Client: The target is an ABM domain-containing protein from Alphaproteobacteria, possibly a single domain of it: MAIMMISDVAGQSVEGYERVLETVQPHYADAQGFLMHSAHATEGGWRIVEVWESREDAGRFFAQHVAPNLPKGIQPKARFESLHTLVRR

The starting nanobody, numbered sequentially rather than by an antibody scheme, is: DVQLQESGGGLVQAGGSLRLSCAASGSISDFIVVGWWRQAPGKEREFVARIMSNGDKGLADSVKGRFTISIDSAENTLALQMNRLKPEDTAVYYCFAFKRLLYWGQGTQVTVSS

The two are predicted to dock like this:
Amino acid sequence: MAIMMISDVAGQSVEGYERVLETVQPHYADAQGFLMHSAHATEGGWRIVEVWESREDAGRFFAQHVAPNLPKGIQPKARFESLHTLVRR
Amino acid sequence: DVQLQESGGGLVQAGGSLRLSCAASGSISDFIVVGWWRQAPGKEREFVARIMSNGDKGLADSVKGRFTISIDSAENTLALQMNRLKPEDTAVYYCFAFKRLLYWGQGTQVTVSS
């Protein structure tokens, strides 16, 4: 059952997000269980919304590629929701 | 909150071994992933090794065959066994744990002399 990972990244800027994305983006093509990445600005920083086949797949990618590249002092807060329905193009 | 404390760093000659430990104030089994990063002077942080909650292990290509990651459930510690150390392994090593929040310790210095 696919899951949605919602990460609120307080204090992240558009420049900070784009720098992380540049480093991380090439790894999505081979990422086990990856389905979708999206992001948008929030009042307090940035919100990342991803869809993965499992929490473990999302956590694996996060630990290996995302977290090492986060700006100093940036602490993402994640939550996971099981998707009842996923309709893809 | 979870507190993480690294230990076991130090100075070692090339070819030598060190064992790093990371003590956690909460149960290590509660995390989706636990592992190690490192940061050398003047360089970006890099991934070293991790264990998933299901026991799946992964190591960076640069350390495969030389480093082993493990959990001691009885001691509630994460360990990194580092063998055949090279000068390029010189870095501050951080343990990390992630579930909803990302936790990491203060780091322990590893220095490998030629």

Consultant: All structures and binding changes here come from a computational model, not from measurement.

Client: What does Met52→Gln do in the nanobody's CDR2?

Consultant: Computed binding goes down. Met52 lies against the target's helical Glu56 and Arg60. Gln still touches Arg60 and hydrogen-bonds to the Glu56 backbone, but no longer packs against Glu56, and the binder's Phe98 loses touch with the target's Met5. A nonpolar side chain probably suits the carbon stems of those charged residues better.

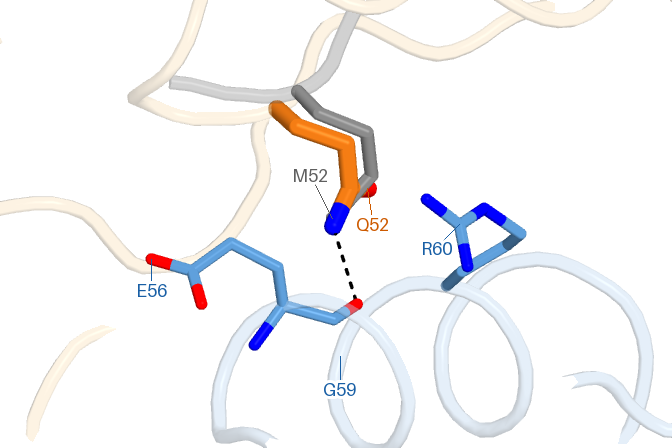
Met52→Gln beside target Glu56, Gly59 and Arg60, with the old side chain gray, the new one orange and target residues blue. In every panel, a dashed line is a polar contact in that particular model; the text counts only contacts that most of the models share.

Client: And Lys99→Gly, in CDR3?

Consultant: The mutant ranks about the same, so the starting sequence remains the working design. Lys99 only grazes the target's Phe80, and Gly grazes Ala78 and Phe80. The lysine side chain seems to contribute little.

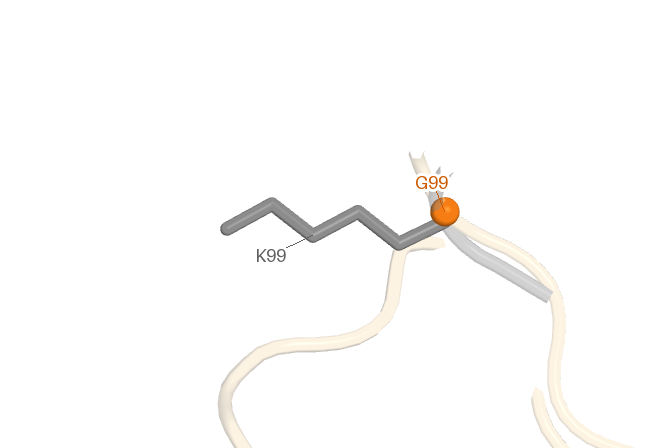
Lys99→Gly, with no target residue near enough to draw.

Client: What about Leu101→Arg, further along that loop?

Consultant: Predicted binding is essentially unchanged. Both side chains rest against the target's Lys77, on a strand. Even a positive charge is tolerated beside that lysine, perhaps because flexible side chains can hold their tips apart.

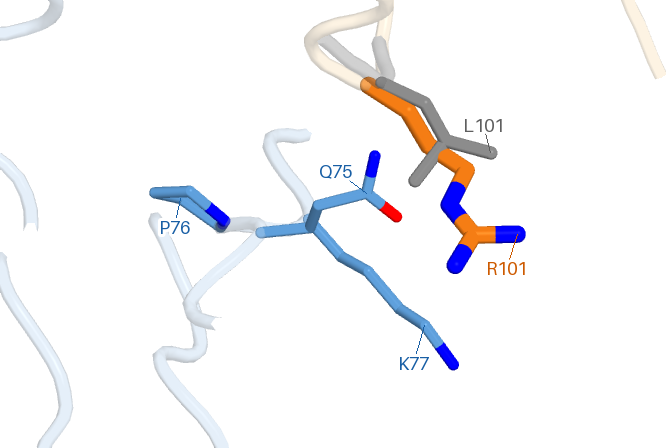
Leu101→Arg near target Gln75, Pro76 and Lys77.

Client: How does Ile32→Gly in CDR1 fare?

Consultant: It scores below the working design. Ile32 spans the target's Arg55 on a helix and Phe80 on a strand, whereas Gly keeps no steady contact. The binder's Phe98 also leaves Met5. The isoleucine's nonpolar bulk appears to help fill this part of the interface.

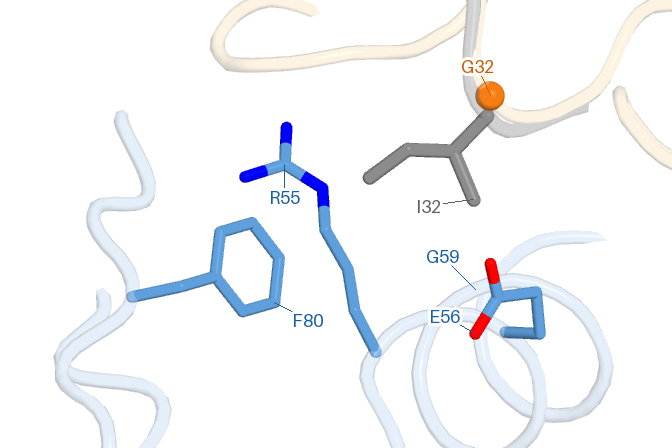
Ile32→Gly near target Arg55, Glu56, Gly59 and Phe80.

Client: What happens with Val33→Ser + Met52→Glu + Leu102→His?

Consultant: These swaps are expected to reduce affinity sharply, and the complex cannot be modelled reliably. In the working design, Val33 covers the target's Ala63, Met52 meets Glu56 and Arg60, and Leu102 in CDR3 sits against Phe62 and Ala67. Making all three polar plausibly strips away nonpolar contact, but no single swap can be blamed.

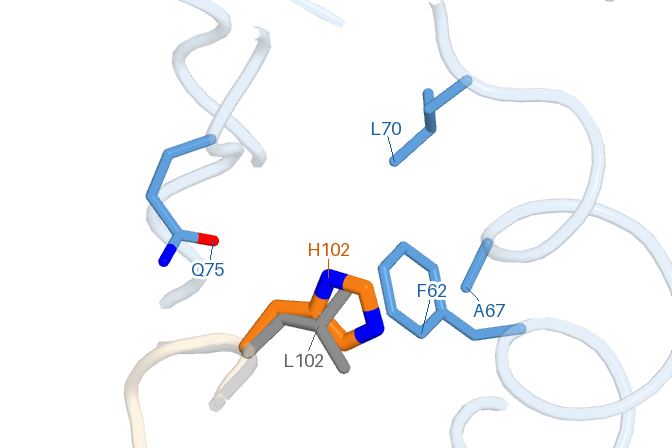
Leu102→His overlaid on the earlier pose, with target Phe62, Ala67, Leu70 and Gln75.

Client: Suppose the only swap is Val33→Pro?

Consultant: That ranks worse. Pro keeps valine's contact with the target's Ala63 and adds Gly59, but the neighboring Ile32 trades target Phe80 for Glu56, and Phe98 loses Met5. Proline's constrained backbone may shift CDR1 enough to cost more than it adds.

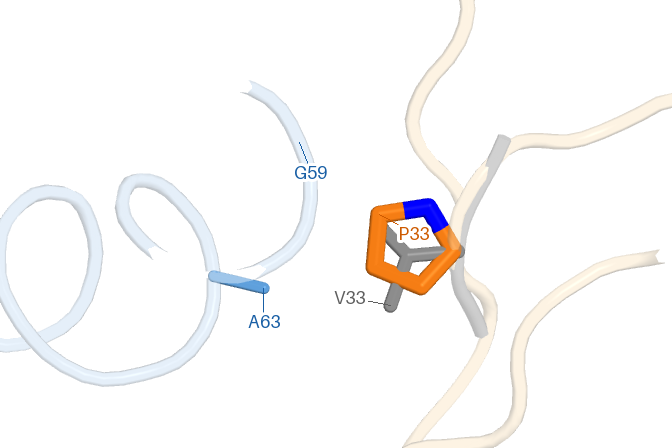
Val33→Pro next to target Gly59 and Ala63.

Client: What comes of Arg50→Phe in CDR2?

Consultant: Computed binding falls. Arg50 sits close to the like-charged Arg60 of the target, but it also hydrogen-bonds to Gln64. Phe removes the repulsion and lies across Arg60, Ala63 and Gln64, yet cannot make that bond, and Phe98 again loses Met5. Those losses may outweigh the relief.

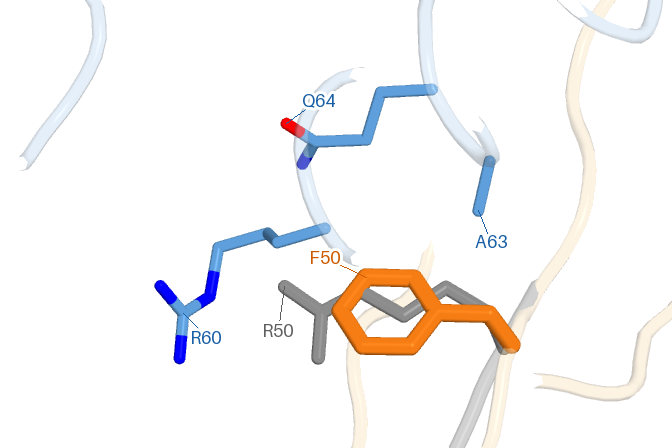
Arg50→Phe against target Arg60, Ala63 and Gln64.

Client: And Arg50→Tyr + Met52→Leu + Leu102→Tyr?

Consultant: This mutant scores above the starting sequence and becomes the working design. Tyr50 covers the same target residues as Phe does and adds a hydrogen bond to Arg60. Leu52 keeps methionine's contacts with Glu56 and Arg60 and also reaches Gly59.

Tyr102 retains leucine's contacts with Phe62 and Ala67 and its backbone hydrogen bond to Gln75. It also extends to the loop residues Leu70 and Pro76 and hydrogen-bonds to the Ala67 backbone. A ring with a polar tip seems well suited to this mostly nonpolar pocket, though the credit cannot be divided among the three swaps.

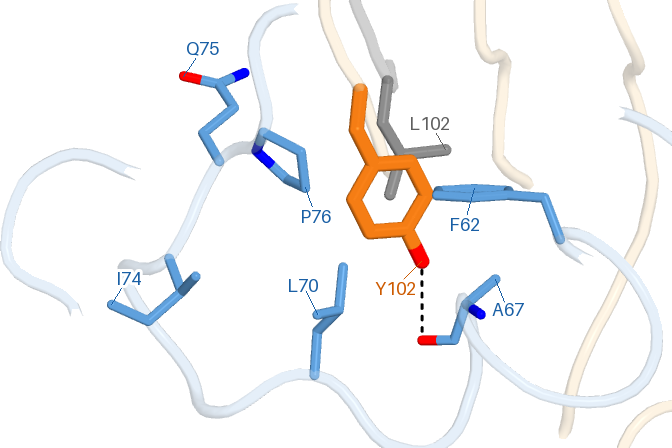
Leu102→Tyr among target Phe62, Ala67, Leu70, Ile74, Gln75 and Pro76.

Client: What does Arg100→Glu do in CDR3?

Consultant: It is expected to enhance affinity, and it joins the working design. Either residue forms a backbone-to-backbone hydrogen bond with the target's Ala78. A negative charge may be more welcome near Lys77, though no salt bridge appears. Contacts also shift elsewhere: the binder's Phe96 gains Phe62 and Phe98 gains Gly59, while framework Arg45 lets go of Pro68 and Leu70.

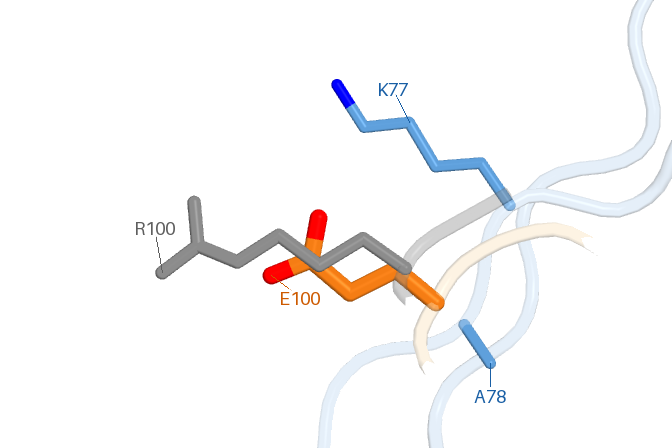
Arg100→Glu beside target Lys77 and Ala78.

Client: Then what about Glu100→Met?

Consultant: Computed binding drops steeply. Met keeps the backbone bond to Ala78 and even packs against Lys77, but the binder's Ile32 loses Arg55, and Ser53 loses its hydrogen bond to Glu56. The result fits a preference for negative charge here, although the contacts don't fully explain its size.

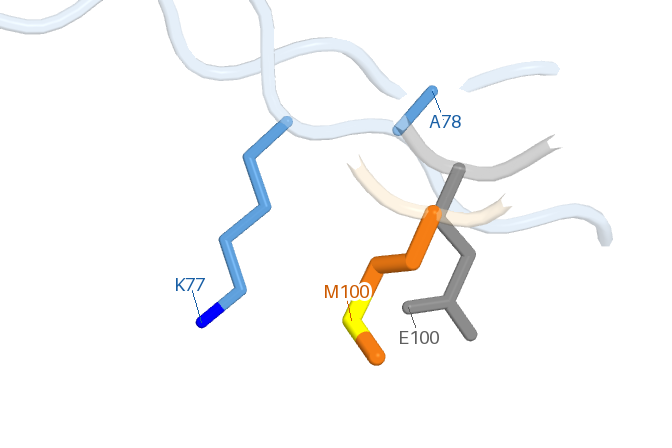
Glu100→Met beside target Lys77 and Ala78.

Client: How does Ser53→Arg + Phe96→Ile + Leu101→Ser compare?

Consultant: It ranks worse than the working design. In CDR2, Ser53 hydrogen-bonds to the target's Glu56, which Arg only brushes. In CDR3, Phe96 touches Phe62, Ala63 and Ala67, while the smaller Ile reaches just Ala63. Ser101 replaces leucine's packing on Gln75 and Lys77 with hydrogen bonds to Gln75 and the Pro76 backbone. The new bonds apparently don't repay the combined losses.

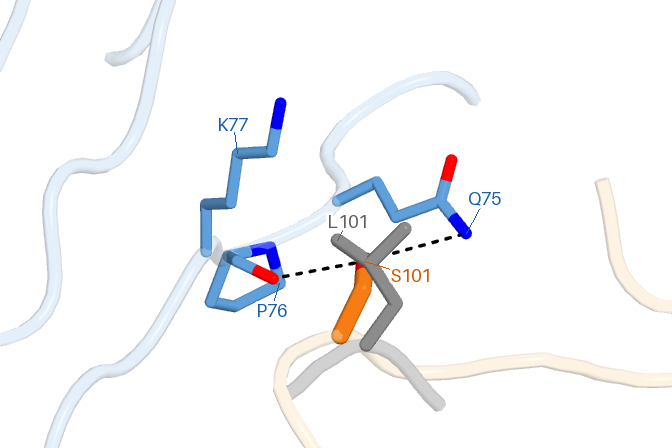
Leu101→Ser near target Gln75, Pro76 and Lys77.

Client: What is the effect of Val33→Tyr?

Consultant: Computed binding goes up, so Tyr33 enters the working design. Val touches the target's Gly59 and Ala63, whereas Tyr stretches along the helix over Arg60, Ala63 and Gln64 and hydrogen-bonds to Gln64. Framework Trp37 and Phe47 gain contact with Gln64 too. This broader coverage probably outweighs the losses, which include Tyr50's hydrogen bond to Arg60.

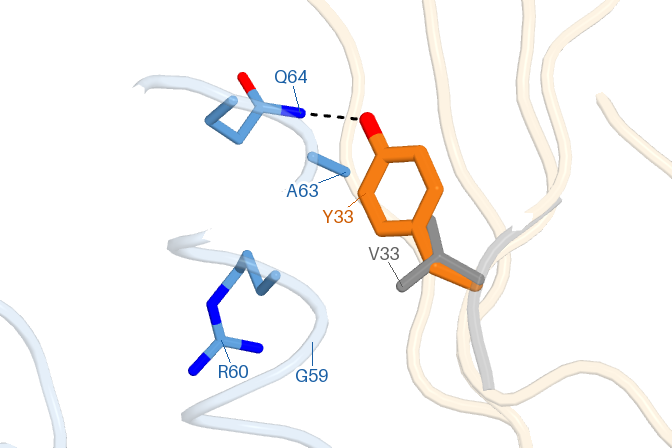
Val33→Tyr along target Gly59, Arg60, Ala63 and Gln64.

Client: And Leu101→Phe?

Consultant: It scores about level with the working design, which keeps Leu. The ring adds the target's Pro76 to the existing contacts with Gln75 and Lys77. As with Arg here, the side chain's identity seems to matter little.

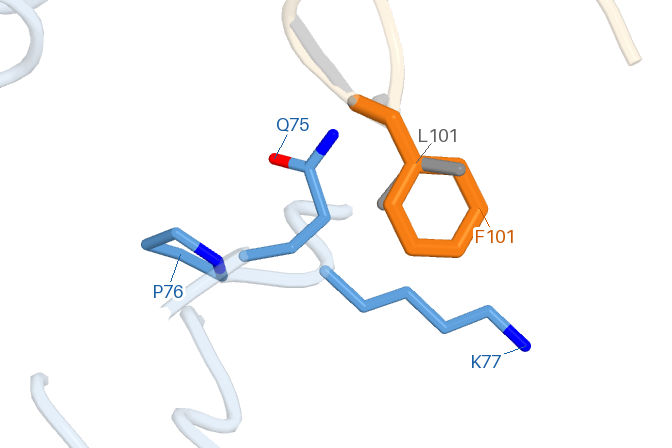
Leu101→Phe near target Gln75, Pro76 and Lys77.

Client: What happens with Ile32→Leu + Glu100→Ser + Tyr102→Arg?

Consultant: The mutant ranks far worse, with no dependable binding geometry to inspect. It reshapes the residue touching the target's Arg55 and Phe80 and removes the negative charge at 100. It also puts a positive charge where Tyr102 nestles among Phe62, Ala67, Leu70 and Pro76. That looks chemically costly, but the three effects can't be separated.

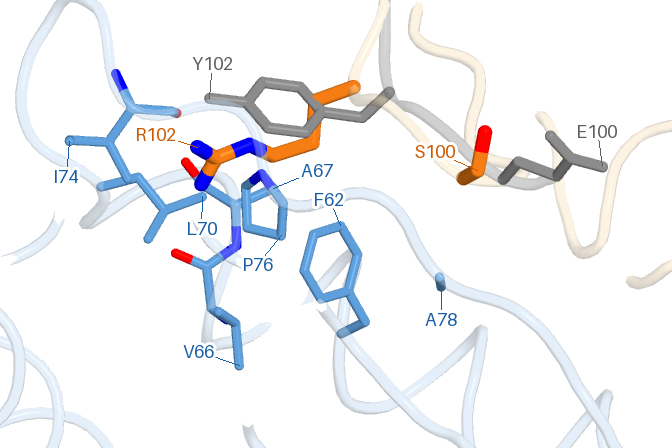
Tyr102→Arg + Glu100→Ser overlaid on the earlier pose, with target Phe62, Val66, Ala67, Leu70, Ile74, Pro76 and Ala78.

Client: What about Asn54→His in CDR2?

Consultant: No appreciable change in affinity is predicted, and Asn stays. Both residues lean on the target's Glu56. The binder's Ile32 also picks up a Glu56 contact, with no evident benefit.

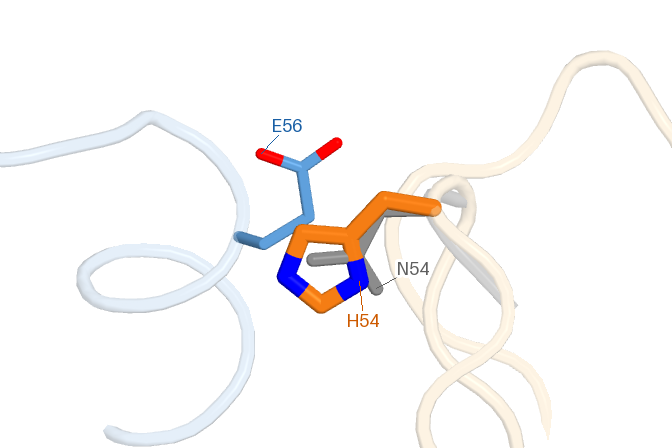
Asn54→His next to target Glu56.

Client: How does Leu52→Arg fare?

Consultant: A large loss of affinity is expected, and the model finds no convincing placement for the nanobody. Leu52 fits against the target's Glu56 and Arg60. Arginine might in principle pair with Glu56, but it would bring a long, positive side chain up to Arg60. Together with the Gln result, this suggests that the position prefers nonpolar residues.

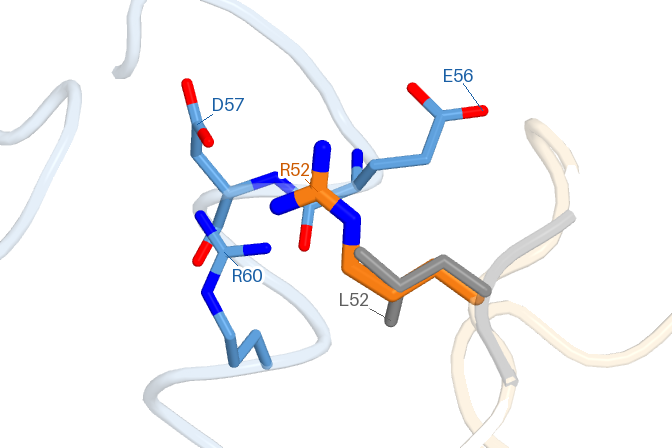
Leu52→Arg overlaid on the earlier pose, with target Glu56, Asp57 and Arg60.

Client: And Tyr50→Leu?

Consultant: It scores far below the working design, and its bound position is too uncertain to read contacts from. By now Tyr50 only packs against the target's Arg60, a contact too modest to explain such a drop by itself. Its flat ring may suit the arginine or brace neighboring binder residues in a way leucine cannot.

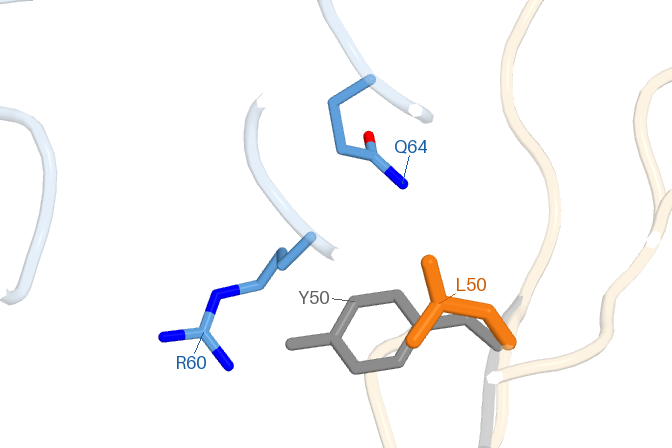
Tyr50→Leu overlaid on the earlier pose, with target Arg60 and Gln64.

Client: Which design comes out best overall?

Consultant: The one carrying Val33→Tyr + Arg50→Tyr + Met52→Leu + Arg100→Glu + Leu102→Tyr. It ranks far better than the start, and its interface is predicted with confidence: DVQLQESGGGLVQAGGSLRLSCAASGSISDFIYVGWWRQAPGKEREFVAYILSNGDKGLADSVKGRFTISIDSAENTLALQMNRLKPEDTAVYYCFAFKELYYWGQGTQVTVSS

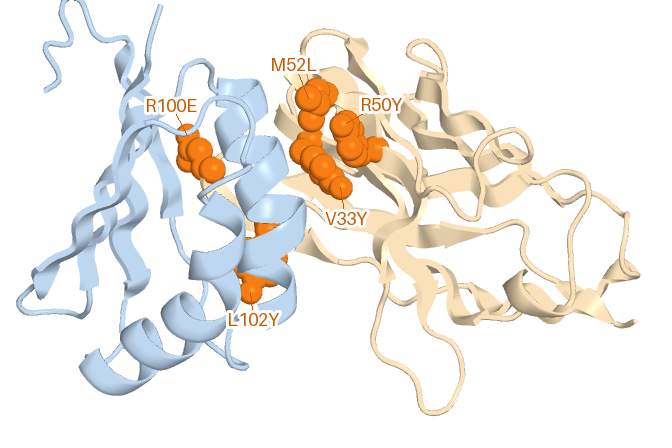
The final complex, with the target pale blue, the binder pale orange and side chains that differ from the start as orange spheres.

Client: So what does this target want from a binder?

Consultant: The predictions favor broad nonpolar and aromatic coverage of its helical face from Arg55 to Pro68. On the binder, that means Ile32 against Arg55 and Phe80, Tyr33 bonding to Gln64, Tyr50 against Arg60, and a nonpolar residue such as Leu52 between Glu56 and Arg60, with Ser53 bonding to Glu56.

In CDR3, the best model places Phe96 over Ala63 and Ala67, Phe98 against Met5, Phe62 and Phe80, and Tyr102 in the pocket between helix and loop, though none of these is tested alone. Backbone hydrogen bonds from binder positions 100 and 102 hold Ala78 and Gln75, and Glu is favored over Arg or Met at 100. Positions 54, 99 and 101 tolerate the single swaps tried.

The predictions argue against Gly at 32, Pro at 33, Phe or Leu at 50, polar or charged residues at 52, and making several nonpolar contacts polar at once. An extra contact or hydrogen bond does not guarantee better computed binding, especially when packing is lost elsewhere.